# Reading an antibody interface on a SinR family protein

The surface this antibody Fv covers on its target, a bacterial SinR family protein, spans helices, short stretches of strand and their connecting loops. It mixes aromatic side chains with polar and charged ones, many of them acidic.

Target sequence: MRVYSVNYDLNRPGQNYAGLISELENSPNWWHFLKSSWLIATFETPEQLWDRISPHIDKSDTVLIIEVVNRSAGWMSQEAWDWINVNVRRAA

Starting design: VH: QVQLQQSGSELVRPGASVKLSCKASGYTSTHFILHWVKQRPGQGLEWIGTIYSHSGAGYYDEKFKNKATLTVDTSSSTAFMQLSSLTSEDSAVYFCTRLYYDREDKIRRLYWGQGTLVTVSA VL: QAVVTQESALTTSPGETVTLTCRSSTGAITKFNIVNWVQEKPDHFFTGLIGDTSKRVPGVPARFSGSLIGHKAALTITGAQTEDESVYFCALLYEGAIVFGGGTKLTVL

Predicted complex (target, then binder):
């Protein structure tokens, strides 16, 4: 199973992106402790994940999907770190 | 409401194949992660495999790689499991179950089909 | 190969509190693991009790609760009733698969 960071800038404030959120939450596992960034655990390729979320995104929006490993630093709650340590593979 | 409707009972001969279906319905049924599960009489539950409906990609338990083939028809939101080279060991109830997060109750859980009985009889 | 272990059988009495446990060979079960508890009803009918390790499915009696005890998932029945006599399975979502425990047969005498 791979983990992707899914990051977005949504350019229509107040627009309902419920479909995007629903598709991310249809993943086997997910992390959402940042407003515009998710970690998604899935067997899908980045292209397959893109194919199911892109219908819910406006062409004015910016979205990045990138595979990640656990070599990380930052300032987050212990809960947010604990999820990463359980679900994201460590770097070699 | 997420619902899984499975096909009816099957009575089949040894060496034949059978194709079971599981129709997913609900407001967000175009993409679903569906698991297939086997229960023999008086025994526990065995995971067979998982299919991603959008991509058609499947993942199988090692025991079932040469027994089960998982497919999906996205236009009808129906998943299929074909069991090949049937023996008496394949007589069981087969379930489909879907992992789904319901935003209203905020619970990520498995939803179960009603099961399909397969009887392999000489 | 991931293995999930449950008690094979437990006996309790009406009104008593009983706790079923679920342990994974892959490591400690935390709140970030996806554990489901399901009940086997007659005629191979399965009904969900707990999702996301601790969240009671709507319509499930309040006497059922899910929790973590040490490194295990737990299903607690507070004030067991005779109709609670059945087989309970825990299901761990692991590496895109479901790893089922062997099931716990609960007897209520």
């Amino acid at each position: 199973m791979r983990v992707y960071s899914v990051n977005y800038d949504l350019n229509r404030p107040g627009q309902n992106y419920a479909g995007l959120i629903s598709e991310l939450e249809n993943s086997p596992n997910w992390w959402h402790f940042l407003k515009s960034s998710w970690l998604i655990a899935t067997f899908e390729t980045p292209e397959q994940l893109w194919d199911r979320i892109s219908p819910h995104i406006d062409k004015s929006d910016t979205v990045l999907i990138i595979e990640v490993v656990n070599r990380s630093a930052g300032w987050m709650s212990q809960e947010a770190w604990d999820w990463i340590n359980v679900n994201v593979r460590r770097a070699a | 409401q997420v619902q899984l409707q499975q096909s009816g009972s099957e009575l089949v001969r040894p060496g034949a194949s059978v194709k079971l279906s599981c129709k997913a319905s609900g407001y967000t049924s175009t993409h679903f992660i569906l698991h297939w599960v086997k229960q023999r009489p008086g025994q526990g539950l065995e995971w067979i495999g998982t299919i991603y409906s959008h991509s058609g990609a499947g993942y199988y338990d090692e025991k079932f790689k040469n027994k089960a083939t998982l497919t999906v028809d996205t236009s009808s939101s129906t998943a299929f499991m074909q069991l090949s080279s049937l023996t008496s060991e394949d007589s069981a109830v087969y379930f489909c179950t879907r992992l789904y997060y319901d935003r209203e109750d905020k619970i990520r859980r498995l939803y179960w089909g009603q099961g399909t009985l397969v009887t392999v009889s000489a | 190969q991931a293995v999930v272990t449950q008690e094979s059988a437990l006996t309790t009495s009406p009104g008593e509190t009983v706790t079923l446990t679920c342990r994974s060979s892959t490591g400690a079960i935390t709140k970030f693991n996806i554990v489901n508890w399901v009940q086997e009803k007659p005629d191979h009918f399965f009904t969900g009790l707990i999702g996301d390790t601790s969240k009671r499915v709507p319509g499930v009696p309040a006497r059922f609760s899910g929790s973590l005890i040490g490194h295990k998932a737990a299903l607690t029945i507070t004030g067991a009733q005779t109709e609670d006599e059945s087989v309970y399975f825990c299901a761990l979502l692991y590496e895109g698969a479901i790893v089922f425990g062997g099931g716990t047969k609960l007897t209520v005498l």

All complexes here are models, and their binding outcomes are predicted rather than measured. Binder residues carry the label VH or VL and are numbered sequentially along each chain; unlabelled residues belong to the target. Each design is compared with the parent, the best design so far.

## 1. What does VH Leu99Ile/Tyr101Val do in CDR-H3?

Result: The pair is predicted to diminish binding. In the parent, VH Leu99 only grazes Pro28, while VH Tyr101 rests against Glu25 and Trp30. Valine may be too short to replace that ring, but the new complex cannot be modelled reliably, and neither replacement is tested alone.

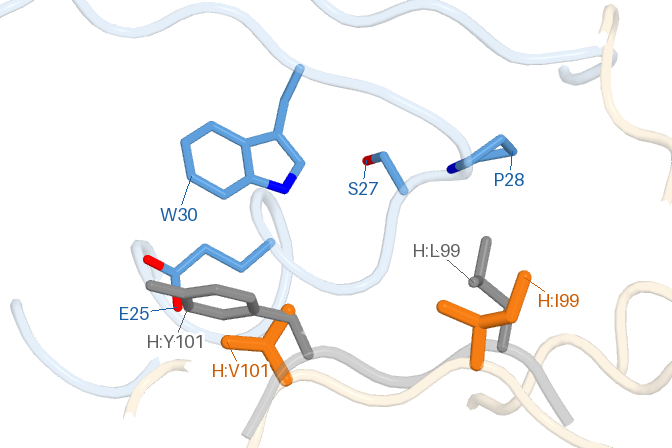
VH Leu99Ile/Tyr101Val near Glu25, Pro28 and Trp30, with old side chains gray, new ones orange and target residues blue. Here and below, any dashes link polar atoms that lie close in one sampled model; only those that persist from model to model count as bonds in the text.

## 2. How does VH Ser55Asn/Gly58Ala fare in CDR-H2?

Result: This design is expected to hurt binding. VH Ser55 lies against Gln48 in the parent, and VH Gly58 has no lasting contact. Both replacements add bulk and might strain the loop, though the resulting pose is too uncertain to tell.

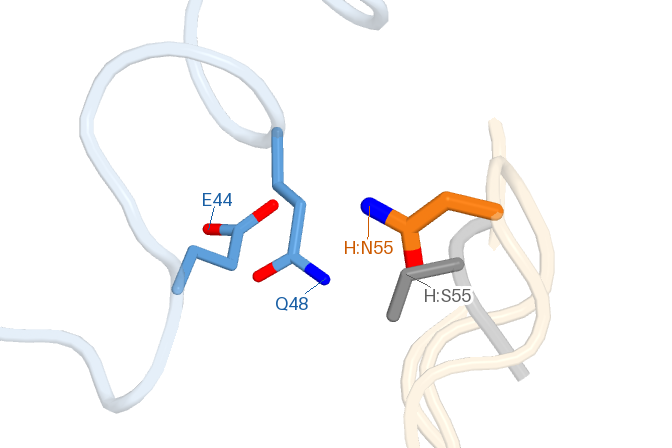
VH Ser55Asn with Glu44 and Gln48.

## 3. Does VH Tyr59Phe matter in CDR-H2?

Result: Predicted binding is essentially unchanged, and the parent stays. Either ring packs against Phe43, suggesting that the hydroxyl is dispensable. A hydrogen bond appears between VH Ser29 and Glu23 without evident benefit.

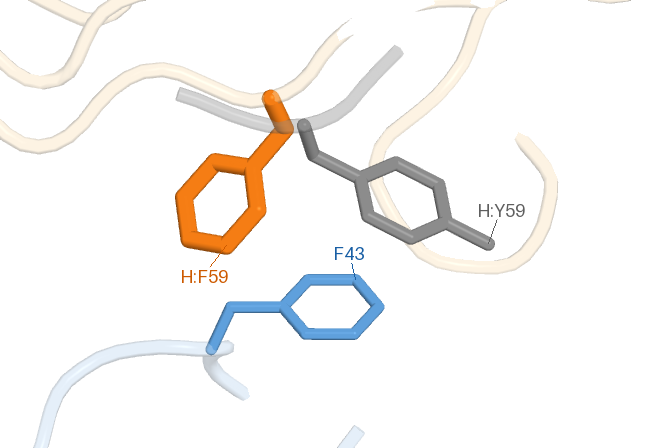
VH Tyr59Phe beside Phe43.

## 4. What about VH Ser55Lys/Tyr101Leu?

Result: These replacements are predicted to diminish binding. They alter the CDR-H2 contact with Gln48 and the CDR-H3 contact with Glu25 and Trp30, and no trustworthy pose emerges. Losing the ring at VH 101 again accompanies a setback, but the lysine could also be responsible.

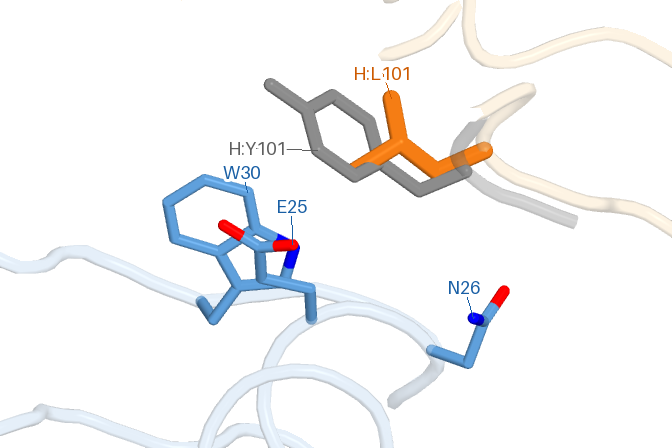
VH Tyr101Leu with Glu25, Asn26 and Trp30.

## 5. What follows from VL Phe32Ile in CDR-L1?

Result: Isoleucine is predicted to boost binding, and this design becomes the parent. It keeps phenylalanine's contacts with Glu79, Asp82 and Trp83 and adds Val86. A compact, branched hydrophobe seems to fit this helical face better than a flat ring. Elsewhere, VH Ser29 and VH His31 pick up Glu23.

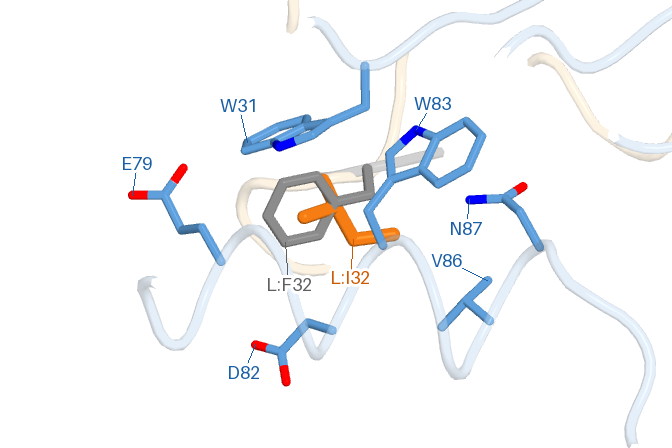
VL Phe32Ile against Glu79, Asp82, Trp83 and Val86.

## 6. How does CDR-L1 take VL Lys31Leu/Ile34Trp?

Result: Together they are expected to hurt. Leucine still touches Glu79 but lacks lysine's complementary charge. Where isoleucine only skimmed Pro28 and Asn29, tryptophan hydrogen-bonds to Asn29 and meets Trp30. However, VH Arg108 loses its bond to Asn29, and VH His31 and VH Arg98 lose theirs to Asn26. These losses may outweigh the contacts gained.

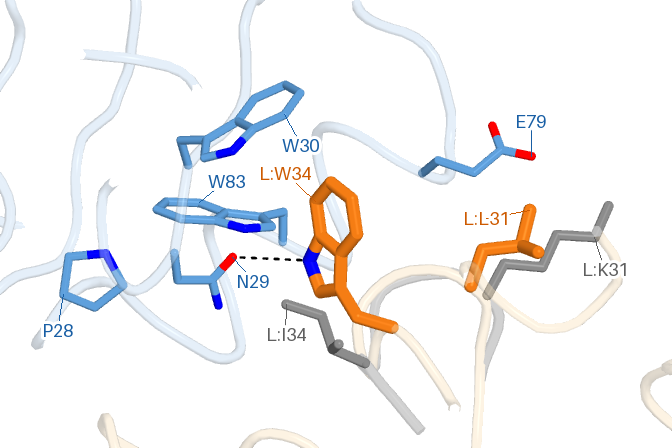
VL Lys31Leu/Ile34Trp with Asn29, Trp30 and Glu79.

## 7. What happens with VH Tyr52Glu and VL Leu93Glu?

Result: The combination is predicted to boost binding and is carried forward. In CDR-H2, VH Glu52 keeps tyrosine's contacts with Pro28 and Phe43, including the hydrogen bond to the Phe43 backbone. It adds a bond to Thr42, though it sits near the like-charged Glu44. In CDR-L3, VL Glu93 only brushes Asn29, much as leucine did. The extra bond may contribute, but credit cannot be divided between the replacements.

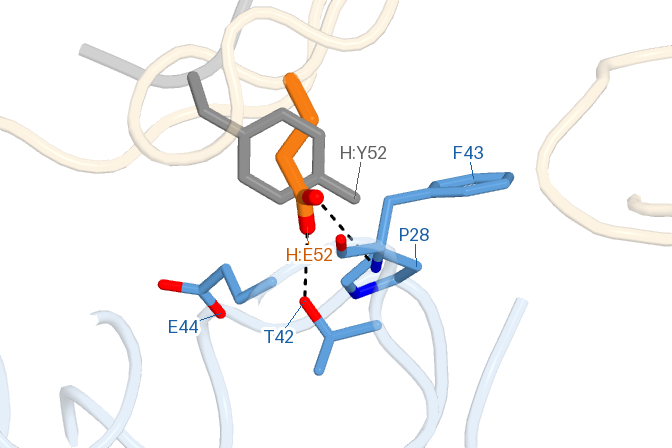
VH Tyr52Glu with Pro28, Thr42, Phe43 and Glu44.

## 8. What is the effect of VH Ile33Phe in CDR-H1?

Result: This replacement is expected to help, giving a new parent. Isoleucine covers Ser27 and Pro28, whereas phenylalanine reaches Asn26, Pro28, Phe43, Glu44 and Arg52. The larger ring probably fills space between two target loops and a helix. VH Thr50 also comes into contact with Phe43.

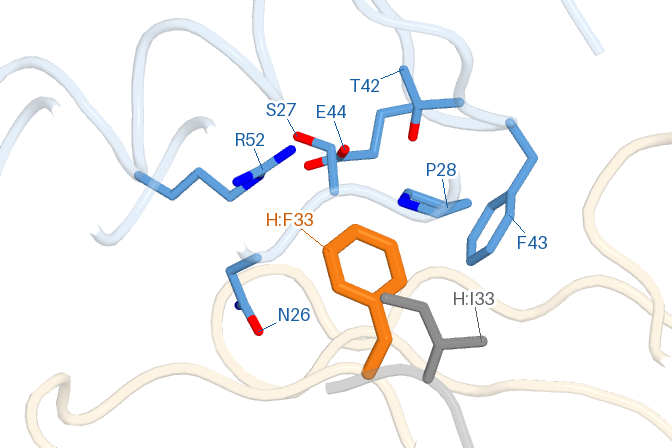
VH Ile33Phe among Asn26, Pro28, Phe43, Glu44 and Arg52.

## 9. Where does VL Ile32Trp/Gly96Tyr lead?

Result: Binding is predicted to diminish sharply. The parent's VL Ile32 fits against the Trp83 helix, while VL Gly96 in CDR-L3 hardly reaches Met1 and Pro28. Two large rings could crowd these sites, but without a dependable pose that remains conjecture.

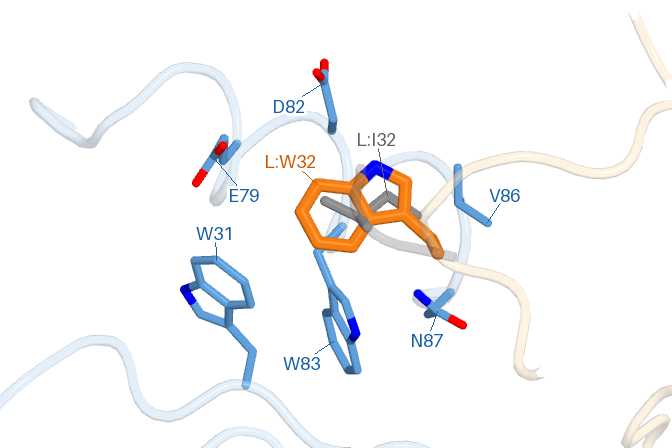
VL Ile32Trp with Glu79, Asp82, Trp83 and Val86.

## 10. What does VH Glu52Leu change?

Result: Leucine is expected to hurt binding. It packs against Phe43 and Glu44 and removes the close pairing of negative charges, so the contacts do not explain the loss. Perhaps this position benefits from a side chain able to hydrogen-bond.

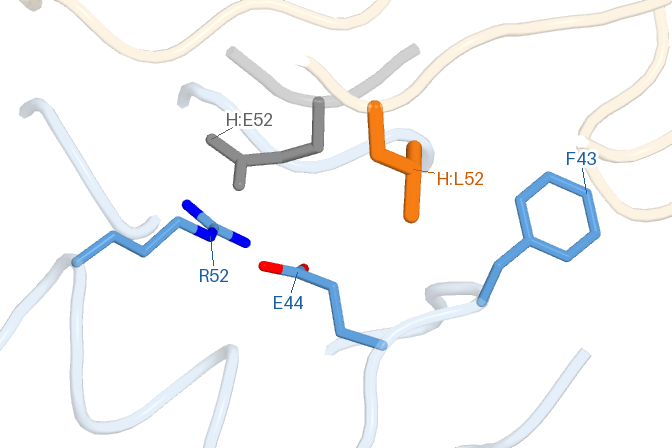
VH Glu52Leu near Phe43, Glu44 and Arg52.

## 11. How does VH Phe32Tyr/Thr50Tyr compare?

Result: This pair is expected to hurt badly. Either ring at VH 32 scarcely reaches Asn26, and tyrosine at VH 50 touches Phe43 as threonine does. VH His54, however, loses contact with Arg52. Added bulk might shift CDR-H2, although so small a contact change hardly accounts for so large an effect.

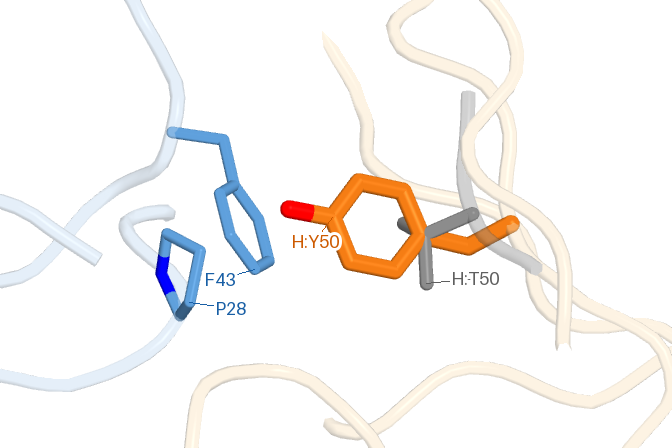
VH Thr50Tyr with Pro28 and Phe43.

## 12. What comes of VL Ile32Asn?

Result: Asparagine is predicted to diminish binding greatly. It retains Asp82 and Trp83 but gives up Glu79 and Val86. Though similar in size to isoleucine, it is polar, suggesting that this patch needs hydrophobic cover.

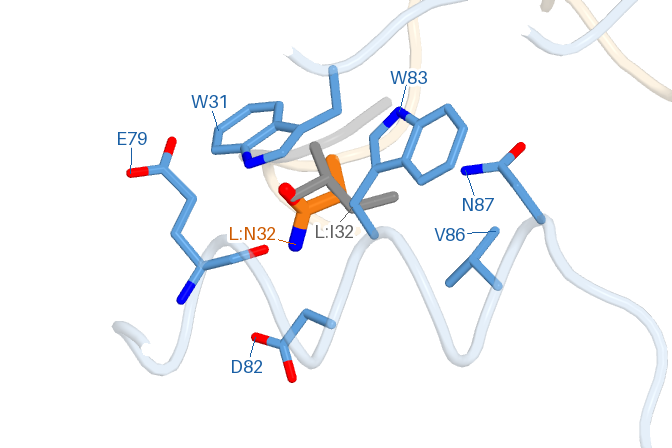
VL Ile32Asn facing Glu79, Asp82, Trp83 and Val86.

## 13. Does VH Thr50Ile/Tyr101Phe make a difference?

Result: Binding is expected to stay about level, so the parent is retained. Isoleucine preserves the Phe43 contact, and phenylalanine keeps Glu25 but not Trp30. VH Tyr100 gains contact with Asn26 as two hydrogen bonds to that residue disappear. Gains and losses may cancel.

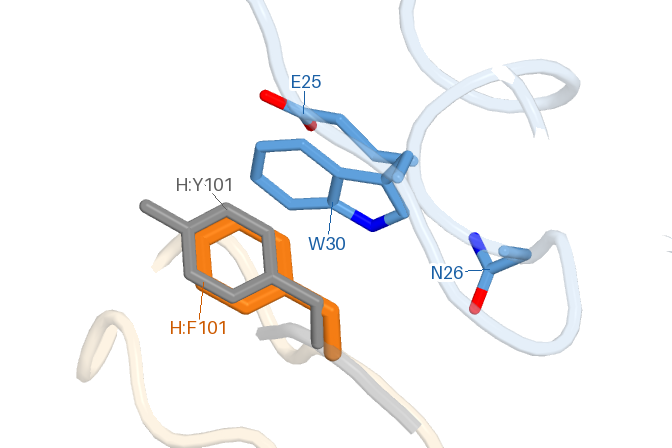
VH Tyr101Phe with Glu25, Asn26 and Trp30.

## 14. How does VH Ser55Asp perform?

Result: It is predicted to diminish binding. Aspartate largely loses serine's contact with Gln48. CDR-H1 also rearranges, with VH His31 leaving Glu23 and VH Phe33 leaving Asn26, while other contacts form. All three larger residues tried here appear in poorer designs, hinting that small size matters, though only aspartate is tested alone.

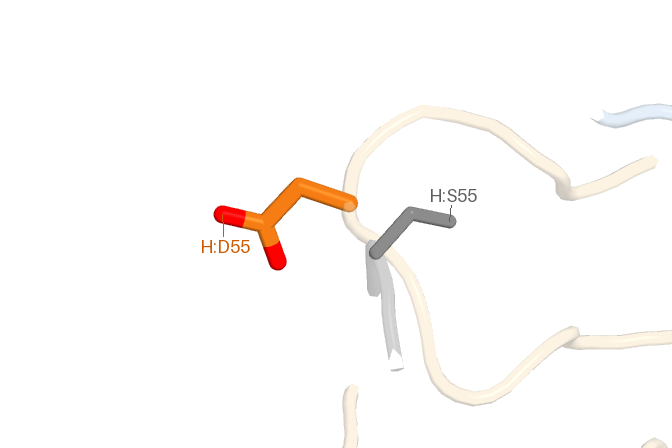
VH Ser55Asp with the old binder laid onto the new pose, and no target residue close enough to be drawn.

## 15. What does VL Gly96Phe do in CDR-L3?

Result: The replacement is expected to hurt. Phenylalanine packs against Met1, Pro28 and Phe43, far more than glycine offers, yet CDR-H1 rearranges as in design 14. A ring here may nudge the binder out of position or cost the loop useful flexibility.

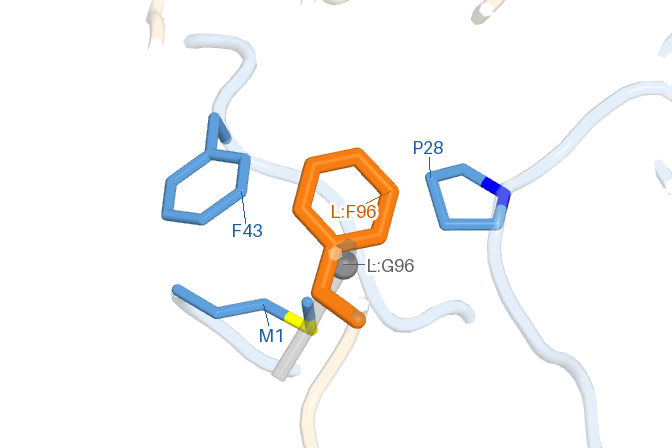
VL Gly96Phe with Met1, Pro28 and Phe43.

## 16. What about VH Tyr100Lys with VL Glu95Asn?

Result: These CDR3 replacements are predicted to boost binding, and both are kept. Neither residue at VH 100 holds a stable target contact, while VL Asn95 settles against Met1, which glutamate only grazed. Both make the binder more positive, which may suit this acidic surface, but their separate contributions are unknown.

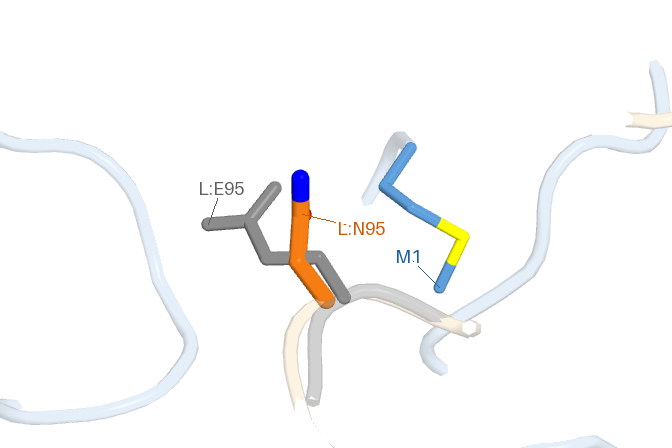
VL Glu95Asn beside Met1.

## What this target wants from a binder

The best design overall is design 16, combining VH Ile33Phe/Tyr52Glu/Tyr100Lys with VL Phe32Ile/Leu93Glu/Glu95Asn. Its interface is modelled with confidence, and its predicted binding is far better than the starting design's.

Final design: VH: QVQLQQSGSELVRPGASVKLSCKASGYTSTHFFLHWVKQRPGQGLEWIGTIESHSGAGYYDEKFKNKATLTVDTSSSTAFMQLSSLTSEDSAVYFCTRLKYDREDKIRRLYWGQGTLVTVSA VL: QAVVTQESALTTSPGETVTLTCRSSTGAITKINIVNWVQEKPDHFFTGLIGDTSKRVPGVPARFSGSLIGHKAALTITGAQTEDESVYFCALEYNGAIVFGGGTKLTVL

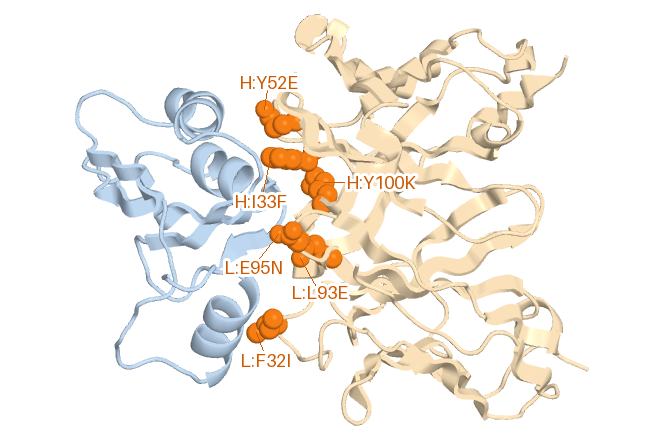
The whole final complex, with the target pale blue, the binder pale orange and side chains that differ from the start as orange spheres.

The predictions favor two well-fitted hydrophobic anchors, each supported by a single replacement: an aromatic ring at VH 33 spanning Pro28, Phe43 and Arg52, and a branched aliphatic side chain at VL 32 against Trp83 and Val86. They also favor glutamate over leucine at VH 52, small serine at VH 55 and glycine at VL 96. Either ring tried at VH 59 serves against Phe43, and an aromatic at VH 101 looks prudent, though that evidence comes only from paired replacements.

Around these, the final model retains salt bridges from VH Arg103 to Glu25 and from VL Lys31 to Glu79. Hydrogen bonds run from VH Ser29, VH His31 and VH Arg98 to Asn26, and from VH Arg108 and VL Glu93 to Asn29.

The predictions argue against polar asparagine at VL 32, larger residues at VH 55, rings at VL 96, and tyrosines at VH 32 and VH 50 together. Added contacts can come at the expense of existing ones, so they do not guarantee better predicted binding.